Antibody design against a RimJ/RimL family N-acetyltransferase

The surface this antibody Fv covers is a mix of hydrophobic patches and acidic side chains, spread over helices, strands and loops of a RimJ/RimL family protein N-acetyltransferase from Arachidicoccus. All structures here are computed, and every effect on binding is a judgment drawn from how a prediction model rates the interface, not a measurement.

Target: MAASIPFILVPFGQGDYADFRLLTQSDRVMEMITGSALSEAESKVHFEKVLQQNSIAPGFGNFKIINEQNQEFIGLAKLVLETADDKEVEIGFMLTESYQGKGIATEATRRLLETAGAQKTLTRVKAILDPQNKASRKILVGAGFVSEFVGEIDGLPGEVMSLLL

Starting Fv: VH: QVQLVQSGAEVKKPGSSVKVSCKASGGTFSRSYVSWVRQAPGQGLEWMGGINFLYGKTNYAQKFQGRVTITADESTSTAYMELSSLRSEDTAVYYCARKYGFFFESIFWGQGTLVTVSS VL: DIQMTQSPSSLSASVGDRVTITCRASQSVLSILNWYQQKPGKAPKLLIYAASSLQSGVPSRFSGSGSGTDFTLTISSLQPEDFATYYCQQTFLSPYTFGQGTKVEIK

Predicted structure:
């Protein structure tokens, strides 16, 4: 599904905390992730991780999704390596409430999967989510992901999905 | 920055009970898992059990089944661990640890609570 | 229960050494494995989550690798503040068991 809103993916930088906070301050955005909005202190801890993950390899990490027409912040898309020589990568996304349901995450996923597929050392893309996050799950299934595990992970309801490259 | 604050040290007699509290400073326990982990002097870390704040589900290590009760109060963002029928072997530092979500994961630990069981 | 076995139980090393600690699970835990550092009198500190993901504020000389049953924590160039005890923990299936620990001591 092509998004009707043109957008670009730009790596998060140190000056982007205010945009990141738009996601983490929202109960609706965070409902299927942490259950509720994060405190300022919690949000800052995770923002440090967002930046750290961008230093692992060029072309990988956490990206702002930016409305190309008006430069509004839409959300976060990630394609994260644990180490530079890993054979698998983690994909994820979260959008501000007003930009949900417009095909943006579907198209961002397609673009990130092209990046992963072009990296010949990668063999697998994974995602970890709450199985009741039906919107995200539908996007992943539509992109060809299959479920590897459904159950409790870290004491919480979780699902591991993957796509072989 | 993000801290779990535990109740203070306790000295207990064999056969009694202890209840240790663990409170989040800032934020909530919504969609969190809080573990209780103990460490006897000179020993390693031992997972005792935990509670899922989303559904209130508890899990216990079999060694502690029947003696440990883990509860939560969402309105005060506080978890509790009660260990009954205390013995000298229960002398340890008791830690709480909190985790939430899968997207941006982190684990925050309390400072520990020393419980001394002396006869 | 999933048993977590660390090797070695202790080691002596000098500043600047490369240190490798292993953790083996009795059955697959996927990549749902954490590494902790603990200094005497302190709470454990998360170093690595999800087998290889570095926690915020942890120096890049720490790295984790592995999946399934075999996992490794590496310190690329040991520093004076790295003398501590290290633990792995699986959080895939309850009970969420720890390894027995690895004490890293000054040579």

Numbering runs sequentially along each chain. Binder residues are marked VH or VL, and unmarked residues are the target's. At the start, CDR-H3 places VH F102 against I128, L129 and I153, VH F103 against I33, L76 and M94, and VH F104 against F20 and H46. VH K99 and VL T91 hold D154, while CDR-H1 lies along T34 to S36. This design is the current lead until a candidate displaces it.

1. VH L54F, in CDR-H2, ranks worse than the starting design. The phenylalanine rests on P157 just as the leucine does, so the larger ring finds no new partner. Elsewhere, VL L30 reaches F149, but the backbone of VH E105 loses its hydrogen bond to K49. The ring may fit this spot less well than an aliphatic side chain, and the leucine stays.

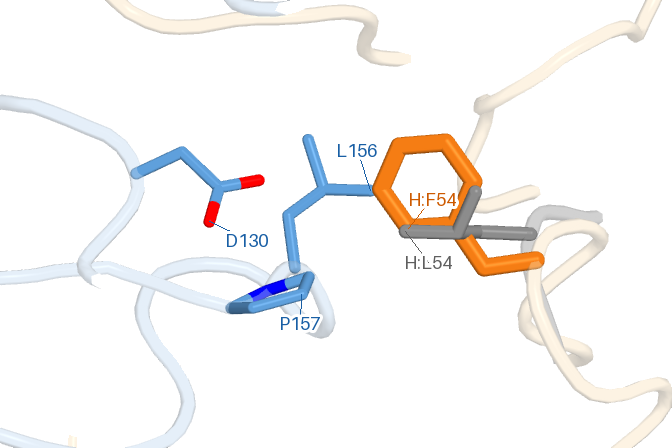
VH L54F near D130, L156 and P157, with the old side chain gray, the new one orange and target residues blue. Each close-up shows one of several predicted models, with close polar atoms joined by dashes; some don't hold up in repeat predictions, and the text doesn't count them.

2. VH G27N, in CDR-H1, is predicted to be advantageous. The glycine has no lasting contact, whereas asparagine hydrogen-bonds to the backbone of A37 and lies against S39. VH F29 also settles onto T34 and L38, although VH R98 loses its salt bridge to E42. An amide suits exposed loop backbone and plausibly helps seat CDR-H1. This candidate becomes the current lead.

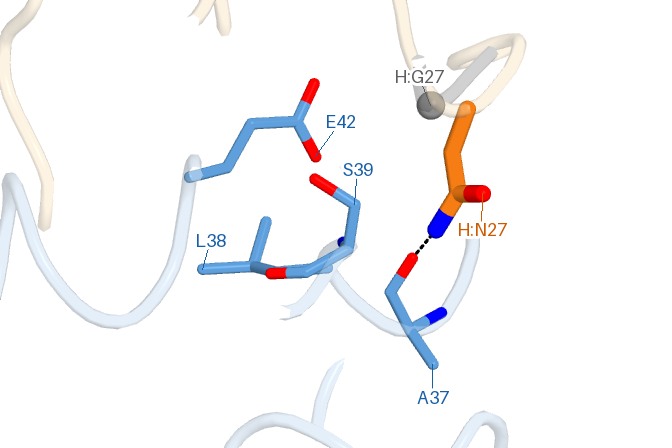
VH G27N beside A37, L38, S39 and E42.

3. Together, VH F29L, S32Y, F102V and F103W rank far worse. VH L29 only grazes the T34, L38 and E42 patch that phenylalanine covers, and VH Y32 adds nothing firm. VH V102 retains just L129 from a broad hydrophobic contact, while VH W103 meets the same residues as before. Lost coverage is a likely cause, but no single replacement can be blamed.

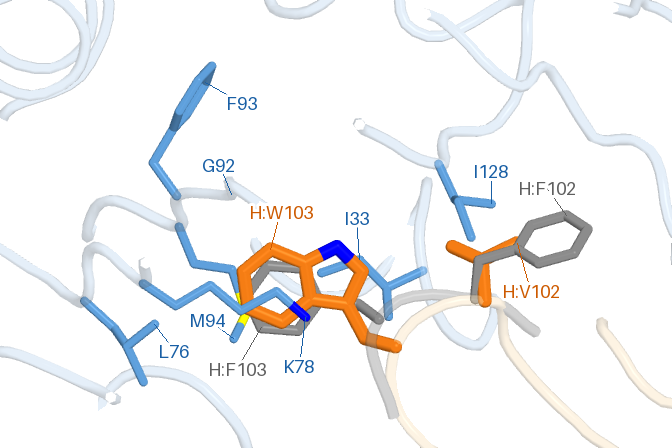
VH F103W and F102V with I33, L76, K78, M94 and I128.

4. The candidate with VH F29N, S30L and Y33R plus VL L54Q ranks worse. VH N29 keeps T34 but lets go of L38 and E42, and VH L30 lacks the serine's backbone hydrogen bond to T34. VH R33 gains a bond to the D154 backbone while leaving L156. VL Q54 trades backbone bonds with K49 and E82 for one with Q52. The new polar contacts apparently do not repay the losses.

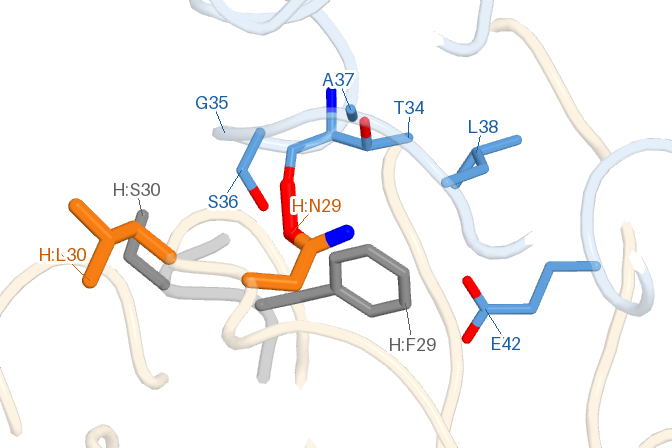
VH F29N and S30L along T34 to L38 and E42.

5. Combining VH Y33S and K99Y with VL L54Y and Y96K is predicted to be severely damaging. The model cannot place this binder reliably, so its contacts are unknown. In the current lead, VH Y33, VH K99 and VL Y96 all touch D154, the lysine through a salt bridge. Changing them together may release that loop.

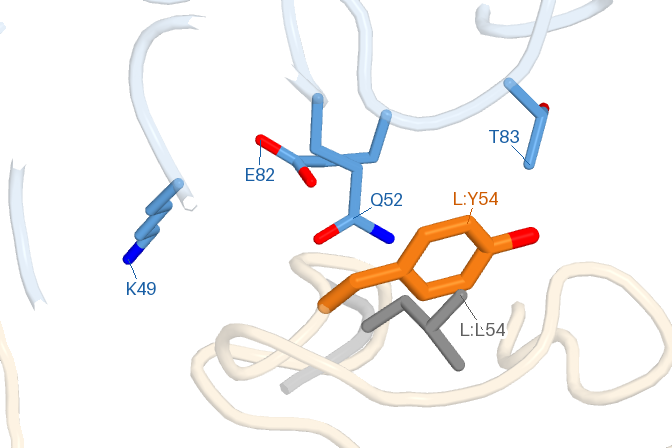
VL L54Y near K49, Q52, E82 and T83.

6. With VH Y33F and Y100G and VL L30P and Y49F, the design ranks far worse, again without a trustworthy binding position. In the current lead, VH Y33 covers D154 to L156 and VL L30 touches F149, while the other two residues make only glancing contact. Glycine loosens a backbone and proline restricts it, so altered loop shapes are a possible cause.

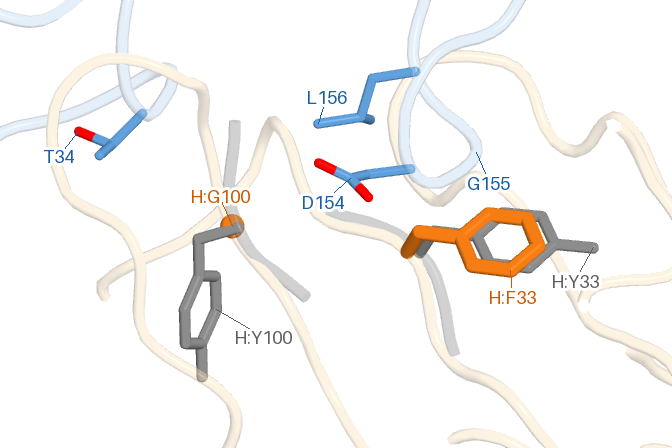
VH Y33F and Y100G with T34, D154, G155 and L156.

7. VH F102V on its own ranks worse. Valine still reaches I128 and L129, but not I153 or L156 to G158, and neighboring VH F103 loses F93. The site seems to need a side chain that spans from the I128 strand to the P157 region. The drop is smaller than in candidate 3, suggesting that the other replacements there add harm.

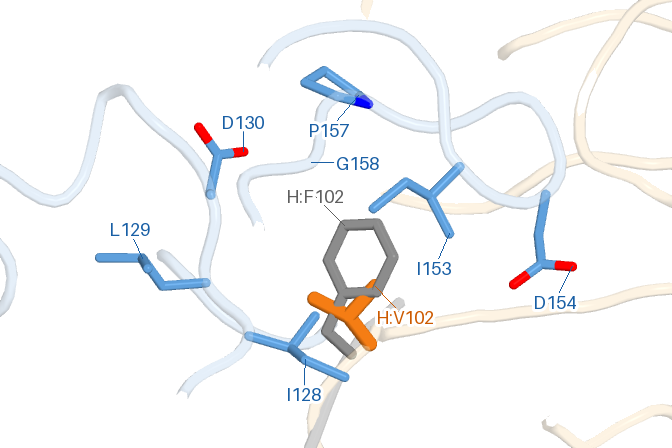
VH F102V among I128, L129, I153, P157 and G158.

8. VH F29R, S30L and L54Y with VL Y49D are predicted to be damaging. VH R29 forms a salt bridge with the target's D27 and a backbone bond to S36, but abandons the patch around L38. VH L30 touches T34 without the former backbone bond, VH Y54 loses P157, and VL D49 remains marginal. The added salt bridge does not rescue the set, and candidate 2 remains the current lead.

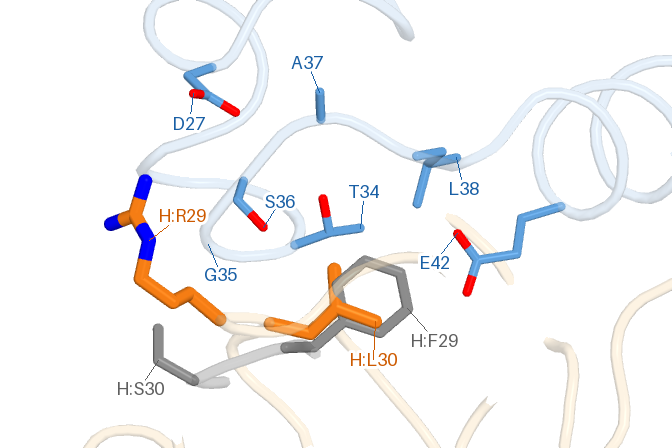
VH F29R and S30L with D27, T34, S36, L38 and E42.

9. The set of VH F102H, E105P and I107F with VL F92M ranks better. VH H102 keeps a ring against I128, I153 and L156 and adds a hydrogen bond to the P157 backbone. VH P105 removes a negative charge near D154, probably easing repulsion. VH F107 contacts D154, which the isoleucine does not, and VL M92 maintains the contact with F149. The credit cannot be divided, and all four replacements pass into the current lead.

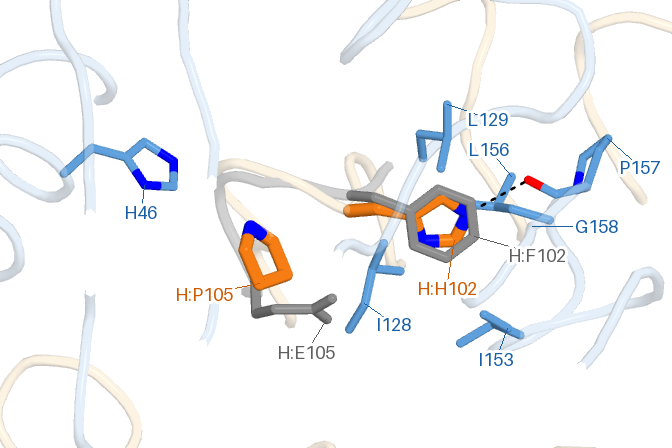
VH F102H and E105P with H46, I128, I153, L156 and P157.

10. VH Y55Q and K57Y, joined by VL T91L and Y96K, rank far worse. VH Q55 stays peripheral, and VH Y57 gives up the salt bridge to E152. VL K96 forms its own bridge to E152 but leaves G155. VL L91 keeps the backbone bond to D154 yet has no hydroxyl to offer its carboxylate, and VL N34 loses its bond to D154 too. Depriving that acid of polar partners may explain part of the drop.

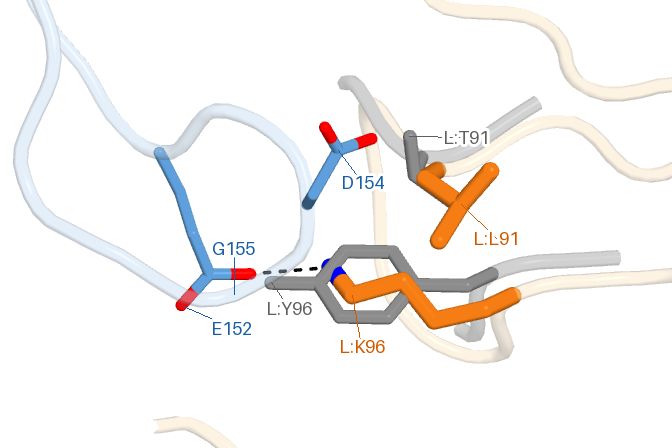
VL T91L and Y96K beside E152, D154 and G155.

11. Introducing VH T28Y, F104Q and F107R along with VL I32F is predicted to be highly damaging, and no dependable complex emerges. In the current lead, VH F104 sits against F20, H46 and M94, a largely hydrophobic site that glutamine would probably fill poorly. VH T28 at S36, VH F107 at D154 and VL I32 at F149 and I153 change as well, so the cause remains open.

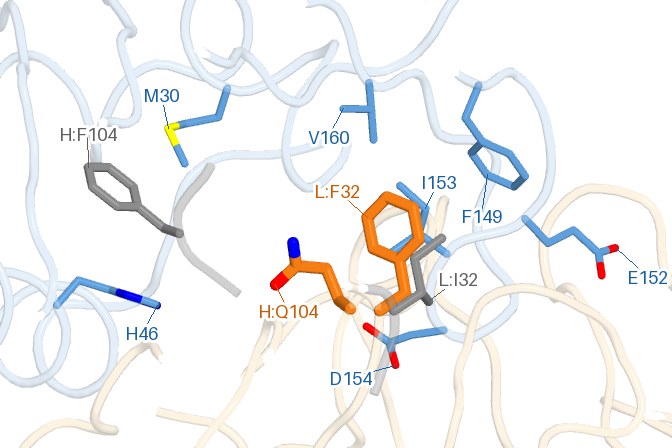
VH F104Q and VL I32F, laid onto the earlier design's pose, near M30, H46, F149 and I153.

12. VH S30G, L54I and Y100L with VL L30R are predicted to be advantageous. VL R30 keeps the contact with F149 and adds a salt bridge to E148, a natural fit for a long side chain with a charged tip. VH I54 regains P157, which the leucine has lost since candidate 9. VH L100 retains T34 without the tyrosine's bond to E42, and VH G30 only brushes T34. VH F29 leaves its patch, so those contacts appear dispensable here. The whole set enters the current lead, with no replacement isolated as the cause.

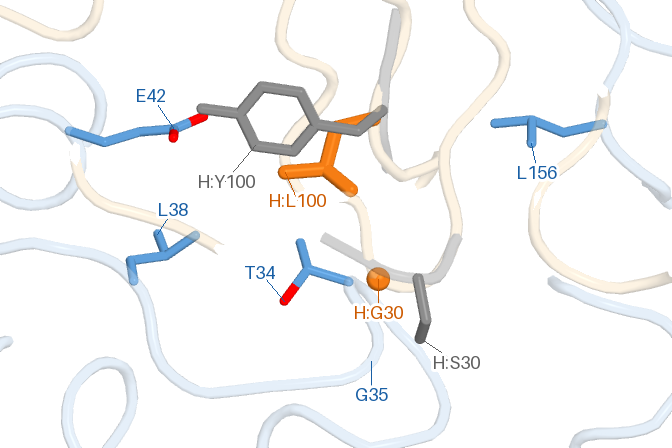
VH Y100L and S30G near T34, G35, L38 and E42.

13. Placing leucine at four positions, through VH I54L and VL R30L, M92L and Y96L, ranks worse. The first three keep their nonpolar contacts with P157 or F149, but the E148 salt bridge disappears. VL L96 neither bonds to E152 nor covers G155, and VL N34 and VH F107 both lose D154. Hydrophobic contact alone seems insufficient along this acidic stretch.

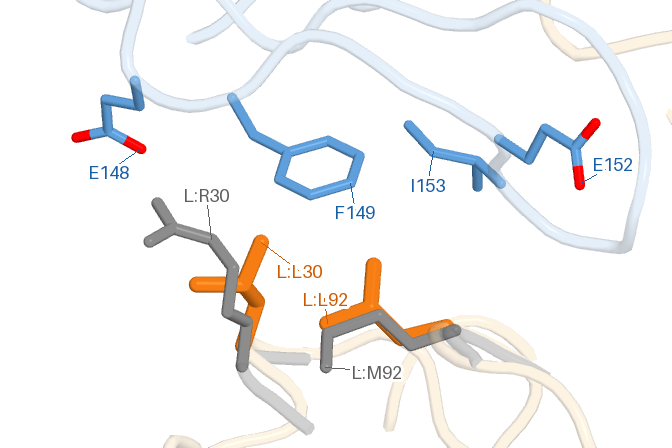
VL R30L and M92L with E148, F149, E152 and I153.

14. VH K99R is predicted to be tolerated, ranking about level with the current lead. Arginine preserves the salt bridge to D154 and also touches L156, to no evident benefit. Either positive side chain appears to serve, and the lysine is kept.

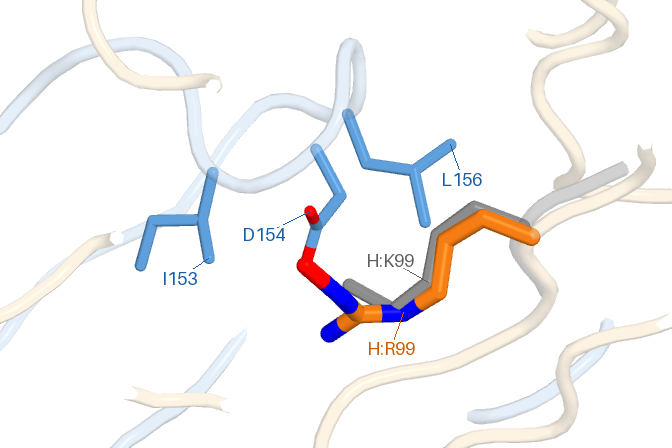
VH K99R beside I153, D154 and L156.

15. A candidate carrying VH L100P and VL Y49R, L54I and S94N ranks far worse. VH P100 only skims T34, VL R49 makes no firm contact, and VL I54 lacks the backbone bonds to K49 and E82. VL N94 gains a hydrogen bond to E152, but the bridge from VL R30 to E148 breaks. Proline may distort CDR-H3, though the contacts do not establish this.

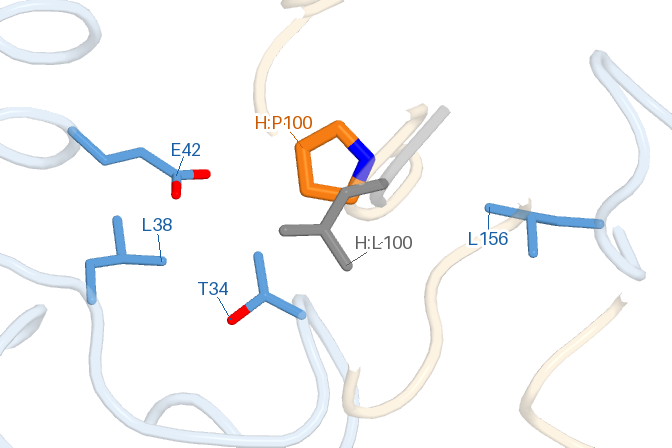
VH L100P near T34, L38, E42 and L156.

16. The single replacement VL T91R is predicted to be damaging. Arginine makes a salt bridge with D154, but the threonine's backbone-to-backbone bond goes, as do the bond from VL N34 to D154 and the contact of VL I32 with F149. With VH K99 already supplying a positive charge, the long side chain probably disrupts a snug polar network.

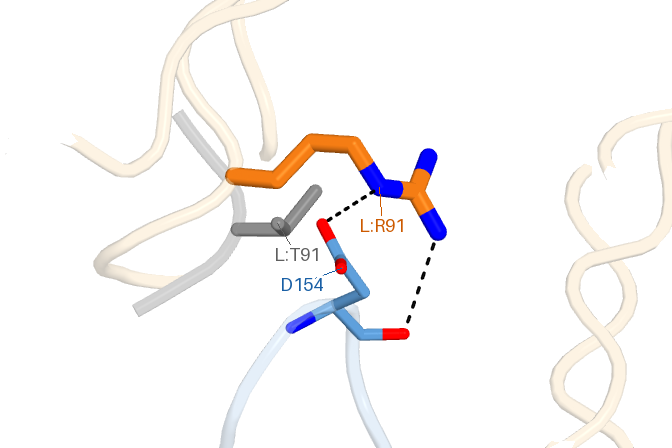
VL T91R with D154.

17. VH K99P, L100Y and H102R together with VL T91S rank far worse. None of the three VH positions keeps a stable contact, and VL S91 bonds through its backbone to R124 instead of D154, indicating a different binding position. Losing the charge at VH 99 and the ring at VH 102 could both contribute, so this says little about serine alone.

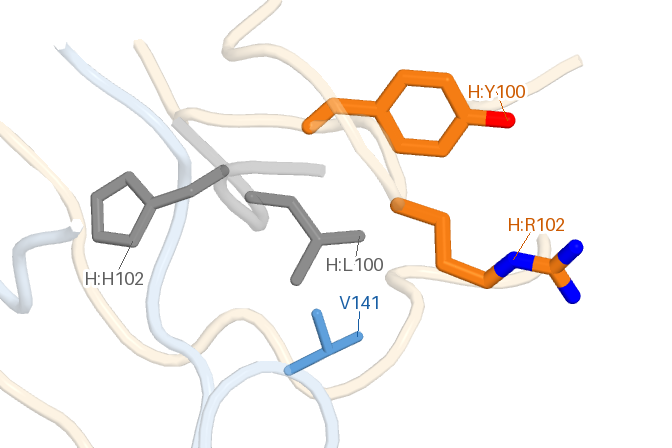
VH H102R and L100Y near V141, with the old binder laid onto the new pose.

The best design overall is candidate 12, which ranks far better than the start and has a confidently modelled interface. It carries VH G27N, S30G, L54I, Y100L, F102H, E105P and I107F, with VL L30R and F92M.

Final Fv: VH: QVQLVQSGAEVKKPGSSVKVSCKASGNTFGRSYVSWVRQAPGQGLEWMGGINFIYGKTNYAQKFQGRVTITADESTSTAYMELSSLRSEDTAVYYCARKLGHFFPSFFWGQGTLVTVSS VL: DIQMTQSPSSLSASVGDRVTITCRASQSVRSILNWYQQKPGKAPKLLIYAASSLQSGVPSRFSGSGSGTDFTLTISSLQPEDFATYYCQQTMLSPYTFGQGTKVEIK

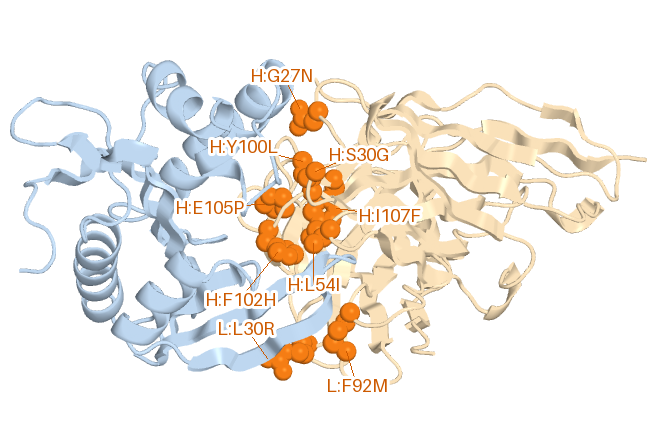
The final complex, with the target pale blue, the binder pale orange and side chains that differ from the start as orange spheres.

Against this target, the predictions favor a CDR-H3 that presents rings to the hydrophobic surface. VH F103 lies against I33, L76 and M94, and VH F104 against F20 and H46, although neither is tested alone. VH 102 needs enough reach to span I128 and the P157 region, which histidine supplies along with a hydrogen bond.

Around D154, they favor lysine or arginine at VH 99, threonine at VL 91 and asparagine at VL 34, flanked by tyrosines at VH 33 and VL 96. At the edges, they favor an aliphatic residue at VH 54 and, on evidence from combined replacements, arginine at VL 30 facing E148. Asparagine at VH 27 helps when introduced, though its contacts are not steady in the final model.

The predictions argue against a small side chain at VH 102, a large ring at VH 54, a bulky residue at VL 91 and, more tentatively, an acid at VH 105 near D154. Above all, they discourage adding a salt bridge at the cost of the hydrogen bonds that hold D154.